The target was a bacterial sensory transduction regulator from Megamonas, or possibly one domain of it. Its sequence was: MNLKADSFKQYLAEKGITYFRVEEIKNEIVEDNNAQTNNNNGRVTFHTYVKVFGQKLPAVVVIDDSIYTVVRVQVIPDVSFIKNKDEFVRCVNEMNITYKAIKYYLGMDDALYLDMYIPGSKNELDGDLVIELLSAINSHLEQEYPNWMKLLWS

The starting design, a helical minibinder of 64 residues, was: MEDYENLSDEELDELFKEVYEAMSEVIGPEKAEEFIDFYKKMLANGSSVSSFLEHADYVLSLQQ

Computed backbone of the complex, before any changes:
């Protein structure tokens, strides 16, 4: 487990926060060609959800030994059925223009994700900031989730 | 105890069929099927059945 993840685990324990499920990604290094060790450098994922209009949207805090920590929410699990994907992608772009601190994108799995990146120390993570960002994402989605649903189903 | 949250698997399946039929008439069978599949994923995440019904009502209201 990397030092940032240890820091966040300690923060959660000190605050009595119990709603994260922790998952460690083991380094399955086979020798020398494992640039994928970059992707598995003791990465730890802290899983929870954000509740928006009665829906529990999967959320994850992704912590590795880089200077970045990611807070990610899966806003829509599948948009593969949408007839006009070009229009949907334009709406994603407009959302990213409007909200500069967040990043919406379509994943390879055809889900709509929302990311926020926390740059910082490789050794510590500001747990208060992580919780505040989850709250900010929740507030943002309370405003925008109906618009996403309108795009998806109208 | 909430009325919808203690449905048997069989009762829940009937509810999905009823919502599918109602939505199919308004948004078409293809989108209705996708809506049901979408919400089944939300239930797997722990979303409530009552929220499913509220979302169905919202989607139907968009077709005014």
């Amino acid at each position: 487990m990397n030092l940032k993840a240890d820091s966040f685990k300690q923060y959660l324990a000190e605050k009595g926060i119990t709603y994260f499920r922790v998952e460690e990604i083991k380094n399955e290094i086979v020798e020398d060609n494992n640039a994928q060790t970059n992707n598995n450098n003791g990465r730890v994922t802290f899983h929870t959800y954000v509740k928006v209009f009665g829906q529990k949207l999967p959320a994850v805090v992704v912590i590795d030994d880089s200077i970045y920590t990611v807070v990610r929410v899966q806003v829509i699990p599948d948009v593969s059925f949408i007839k006009n994907k070009d229009e949907f992608v334009r709406c994603v772009n407009e959302m990213n223009i409007t909200y500069k601190a967040i990043k919406y994108y379509l994943g390879m799995d055809d889900a709509l994700y929302l990311d926020m990146y926390i740059p910082g120390s490789k050794n510590e993570l500001d747990g208060d900031l992580v919780i505040e960002l989850l709250s900010a994402i929740n507030s943002h989605l309370e405003q925008e989730y109906p618009n996403w649903m309108k795009l998806l189903w109208s | 105890m909430e009325d919808y949250e203690n449905l048997s698997d069989e009762e829940l399946d009937e509810l999905f069929k009823e919502v599918y039929e109602a939505m199919s008439e308004v948004i078409g069978p293809e989108k209705a099927e996708e809506f049901i599949d979408f919400y089944k994923k939300m239930l797997a995440n722990g979303s409530s059945v009552s929220s499913f019904l509220e979302h169905a009502d919202y989607v139907l209201s968009l077709q005014q």

The site comprised a strand and adjoining loop at F53 to P58, a stretch around P77 and F81, and a helix running from Y145 to W153, just ahead of the terminal S154. The binder met it with its second and third helices and the loop between them. All structures and effects on binding described here were computed, not measured. Each trial made one substitution in the best binder so far, the working design, and was compared with it.

The first trial, G46->Y, replaced a glycine in the binder's loop that only grazed target K56. It was predicted to be a setback. The variant could not be placed on the target with confidence. Glycine tolerates backbone angles that other residues resist, and the loop may have needed that freedom.

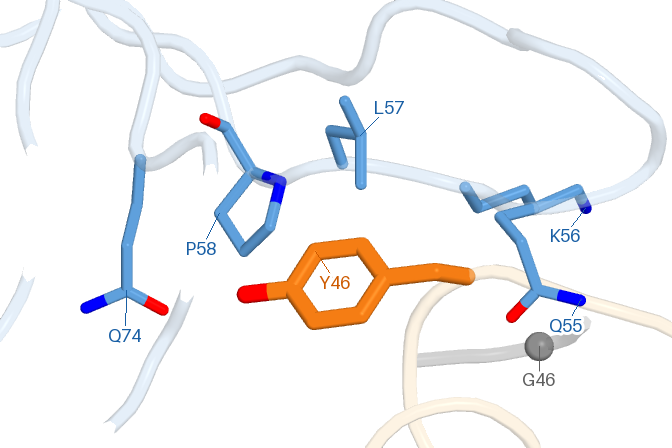
G46->Y laid onto the earlier design's pose, with the old residue gray, the new one orange, and target Q55, K56, L57, P58 and Q74 blue. Dashes in these pictures mark polar contacts in a single prediction; the discussion ignores those that don't recur across predictions.

K31->Q changed a second-helix lysine that hydrogen-bonded to the backbone of target S154. The variant was expected to bind about as tightly as the working design, and it was not kept. The glutamine lay against target W153 and bonded to its backbone, so one polar contact plausibly stood in for another.

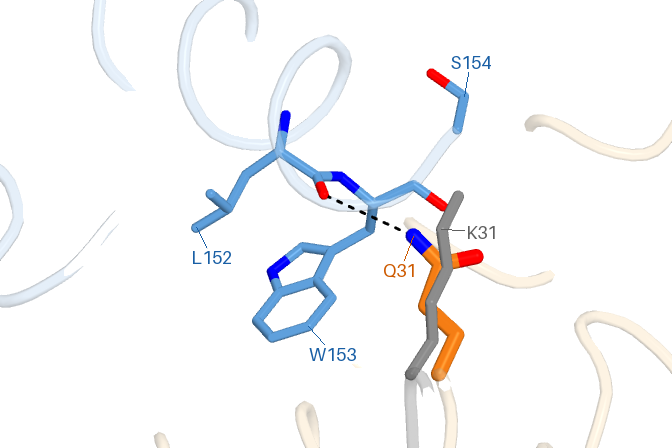
K31->Q beside target L152, W153 and S154.

Q63->N shortened an amide side chain in the third helix that lightly brushed target W153 and S154. The substitution strengthened predicted binding and entered the working design. The asparagine touched the same residues just as faintly, leaving the gain unexplained by contacts.

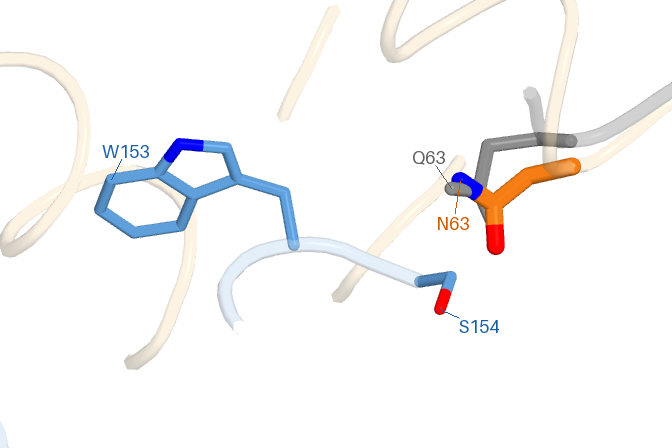
Q63->N with target W153 and S154.

S47->T added a methyl group to a loop serine that rested on target Q55 and hydrogen-bonded to the backbone of target K56. The calculations predicted weaker binding. Threonine still met Q55 but lost the backbone bond, and binder S51 lost its bond to Q55. The branched side chain probably disturbed a closely fitted polar arrangement.

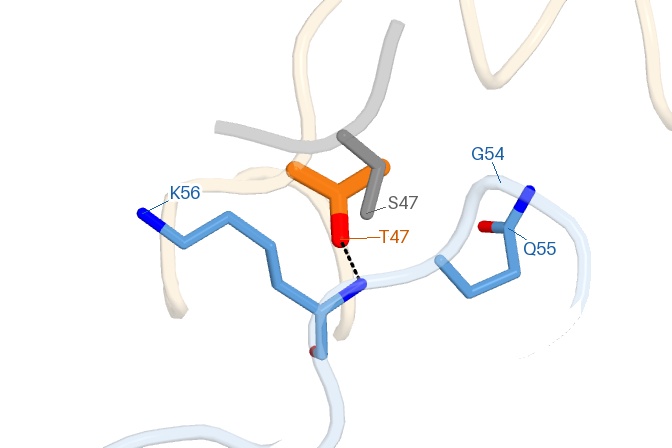
S47->T alongside target G54, Q55 and K56.

Y39->L exchanged a second-helix tyrosine that leaned on target Q55 for a smaller, aliphatic residue. Modelled binding suffered. Leucine made no lasting contact with the target, binder S47 and S51 lost contacts with Q55, and binder Y58 lost a hydrogen bond. The ring may therefore have helped to position other interface residues.

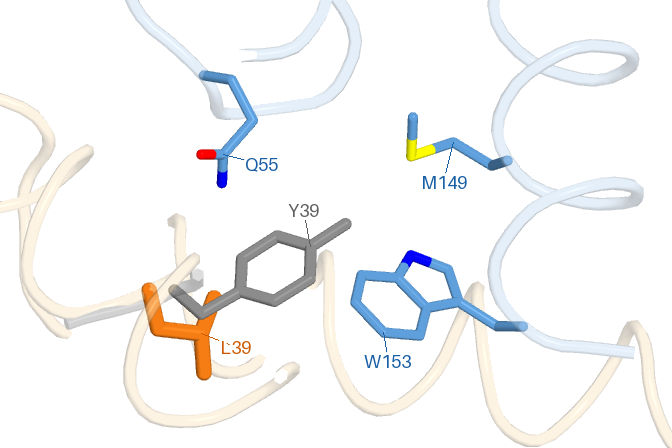
Y39->L with target Q55, M149 and W153.

M42->Y put an aromatic ring in place of a second-helix methionine lying against target Q55 and P77. The prediction was a step backward. Tyrosine kept both contacts, reached target L57, and hydrogen-bonded to target Y145 and the V75 backbone. Binder H55, however, traded its bond to the target's F53 backbone for one to Q55, suggesting that the rigid ring was accommodated at a cost to the surrounding fit.

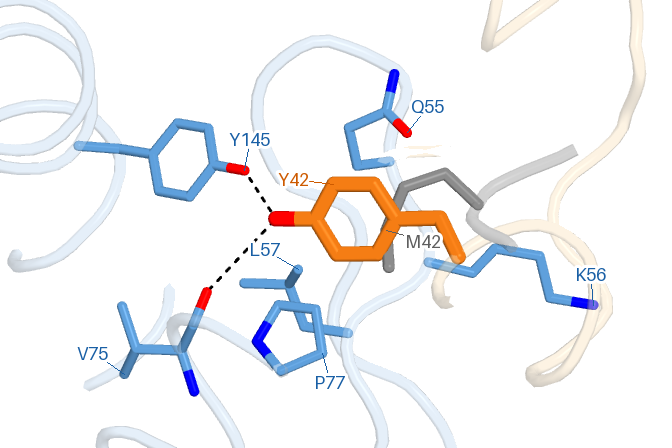
M42->Y among target Q55, L57, V75, P77 and Y145.

S51->A removed the hydroxyl of a third-helix serine that sat against target G54 and hydrogen-bonded to its backbone and to target Q55. This variant was computed to bind less tightly than the working design. Alanine still touched G54 but made neither bond, which most likely accounted for the loss.

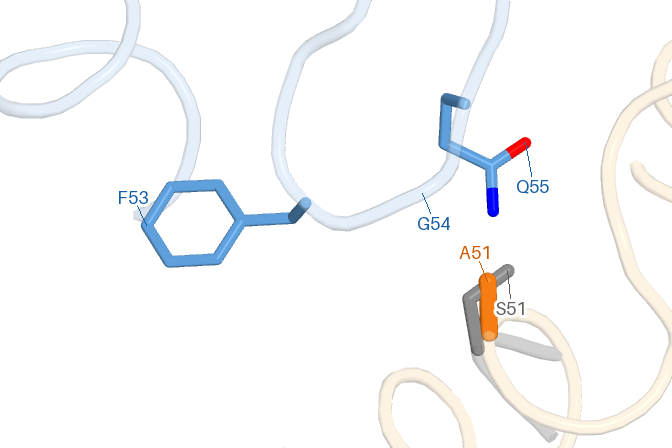
S51->A next to target F53, G54 and Q55.

F38->V reduced a second-helix phenylalanine that contacted target P77, M149, L152 and W153. Predicted binding stayed about the same, and phenylalanine was retained. Valine still reached P77 and W153, while binder H55 and Y58 picked up M149, perhaps compensating for the missing ring.

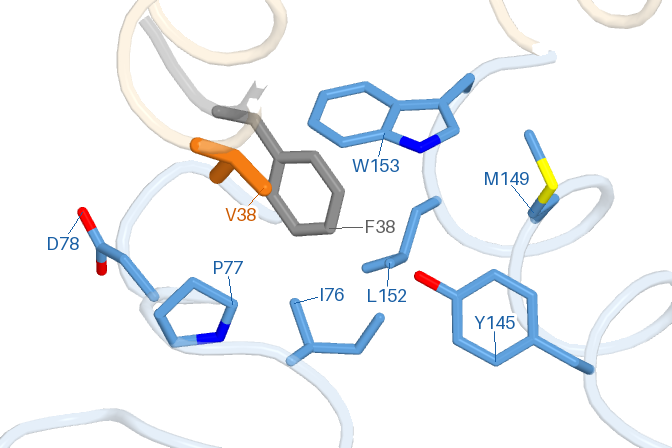
F38->V facing target P77, M149, L152 and W153.

F35->Q introduced a polar amide where a second-helix phenylalanine pressed against target W153. The calculations predicted much weaker binding. No reliable arrangement of the complex emerged, consistent with a need for nonpolar surface against the tryptophan.

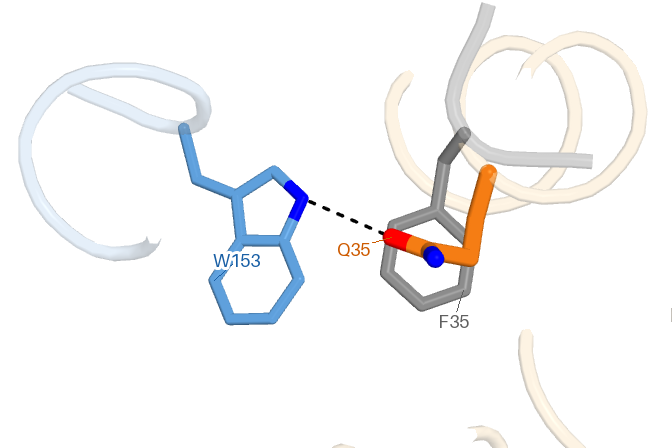
F35->Q with target W153.

F38->A cut the binder's ring that met target P77, M149, L152 and W153 back to a methyl group. Here modelled binding suffered greatly, and the binder's placement became uncertain. Since valine had been tolerated, the position appeared to need some hydrophobic bulk, though not necessarily an aromatic ring.

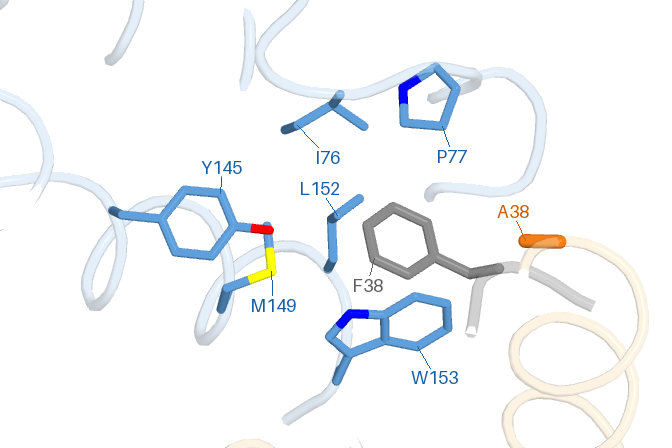
F38->A facing target I76, P77, M149, L152 and W153.

Y58->L replaced a third-helix tyrosine that lay on target P146 and hydrogen-bonded to its backbone. It was predicted to be a large setback. The complex was too uncertain for new contacts to be assigned. Leucine lacks the reach, flat ring and hydroxyl of tyrosine, and any of these might have mattered.

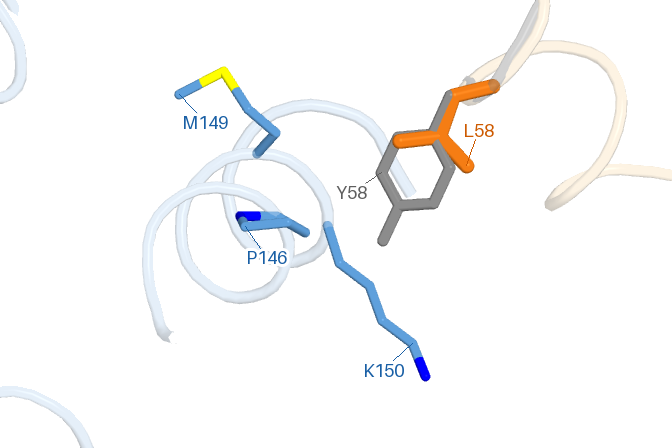
Y58->L laid onto the earlier design's pose, near target P146, M149 and K150.

F35->S placed a small hydroxyl-bearing residue where the binder's phenylalanine met target W153. The variant was expected to bind far less tightly than the working design, and it yielded no trustworthy bound structure. Polar residues of two sizes had now fared alike, pointing to lost hydrophobic packing, whether against the target or within the binder itself.

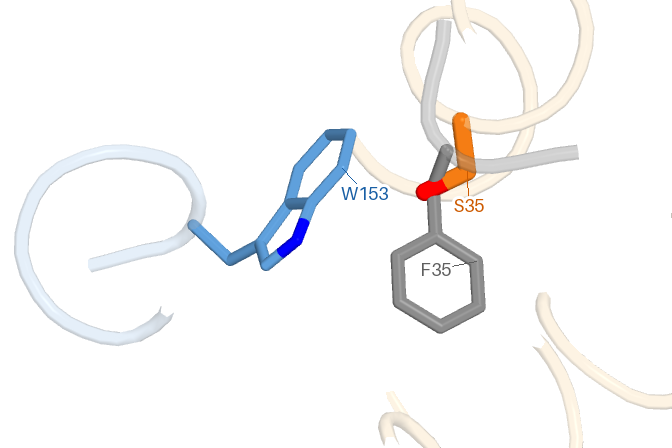
F35->S with target W153.

E34->H changed a second-helix glutamate that lay against target F81 and W153. The substitution strengthened computed binding and joined N63 in the working design. Histidine kept both contacts. Elsewhere, binder N45 and N63 gained hydrogen bonds to the target backbone at K56 and W153, respectively, while binder Y58 ceased to rest on target P146. A largely neutral ring probably suited two aromatic neighbours better than a carboxylate, which is costly to shield from water.

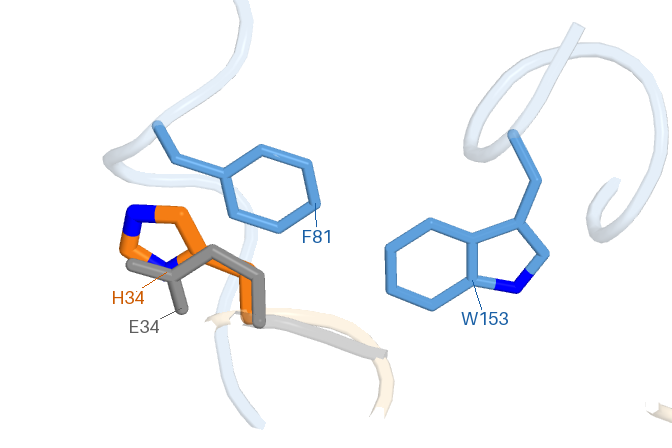
E34->H beside target F81 and W153.

N45->Q lengthened an asparagine at the end of the second helix that touched target Y49 and bonded to the target's K56 backbone. The calculations predicted weaker binding. Glutamine preserved the bond but lay against target P58 instead of Y49. New contacts elsewhere, including a salt bridge from binder E30 to target K83, did not make up the difference; the shorter amide may simply have fitted the strand better.

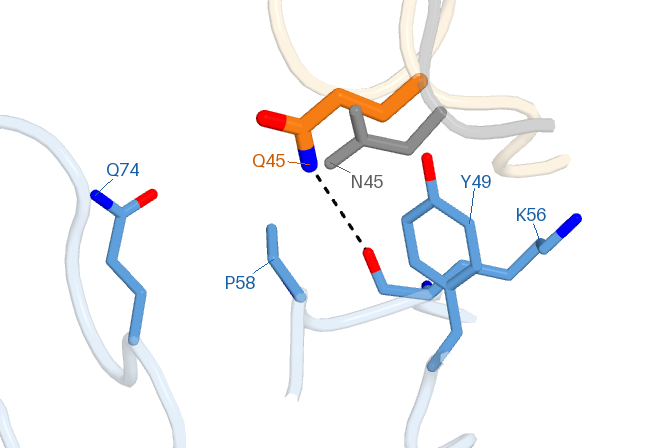
N45->Q among target Y49, K56, P58 and Q74.

V59->T exchanged a methyl group for a hydroxyl on a third-helix residue in contact with target W153. Modelled binding improved, and the substitution was carried forward. Threonine, close to valine in shape, stayed against W153, while binder Y58 lost its bond to the target's P146 backbone. These contacts offered no clear reason for the improvement.

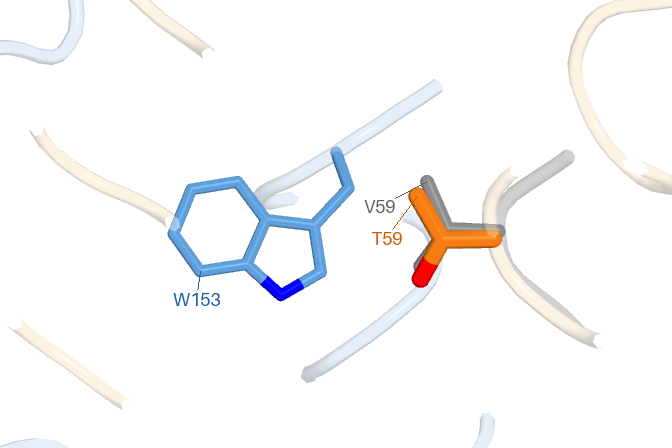
V59->T with target W153.

H34->W enlarged the binder's recently acquired histidine, which by then rested on target F81 alone. The prediction was a loss of ground. Tryptophan also met F81, and binder K41 gained a salt bridge to target D78. The contacts did not explain the decline, although the series of glutamate, histidine and tryptophan suggested a preference for a compact ring.

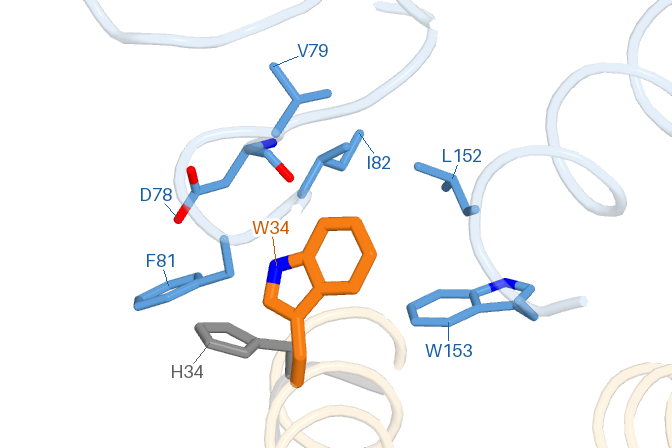
H34->W near target D78, F81, I82 and W153.

M42->Y was tried again, now with H34 and T59 in the binder and the methionine still against target Q55 and P77. The variant was computed to bind far less tightly than the working design. Tyrosine touched target Q55 and L57 and bonded to target Y145, but this time lacked the P77 contact and the V75 bond. In both settings, flexible methionine seemed the better fit.

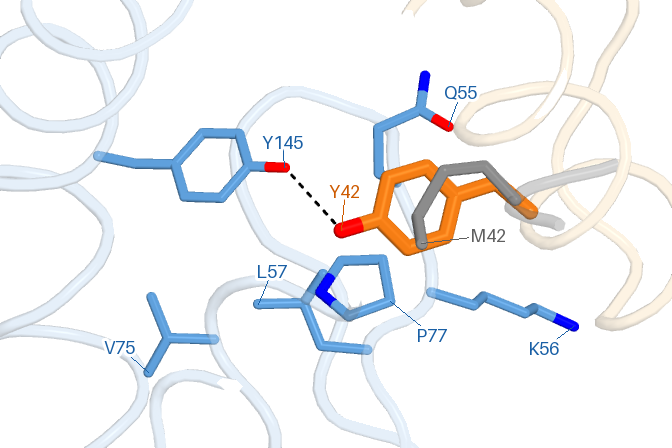
M42->Y in the later working design, with target Q55, L57, V75, P77 and Y145.

The best design overall carried E34->H/V59->T/Q63->N. It was predicted to bind far better than the starting design, with a confidently modelled interface. Its sequence was: MEDYENLSDEELDELFKEVYEAMSEVIGPEKAEHFIDFYKKMLANGSSVSSFLEHADYTLSLNQ

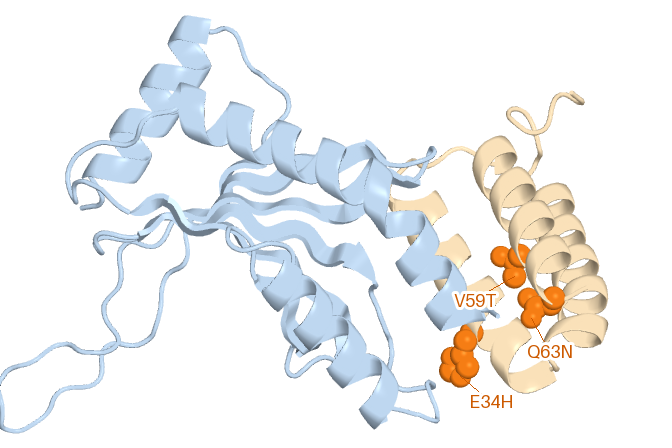
The whole final complex, with the target pale blue, the binder pale orange, and the side chains that differ from the start shown as orange spheres.

The predictions favored a binder with a hydrophobic centre against target W153 and P77. That meant phenylalanine at binder position 35, a nonpolar residue of at least valine's size at 38, and methionine at 42. Around this centre they preferred histidine at 34 against target F81, and threonine at 59 and asparagine at 63 beside W153, while position 31 accepted lysine or glutamine. Tyrosine outperformed leucine at 39 and 58, although binder Y58 had no steady target contact in the final complex.

Along target G54 to K56, the predictions favored short hydrogen-bonding side chains, namely binder N45, S47 and S51, with glycine kept at 46. They disfavored lengthening, branching or removing those polar groups, making position 35 polar, shrinking 38 to alanine, and placing larger aromatic residues at 34 or 42, even when the substitution added contacts.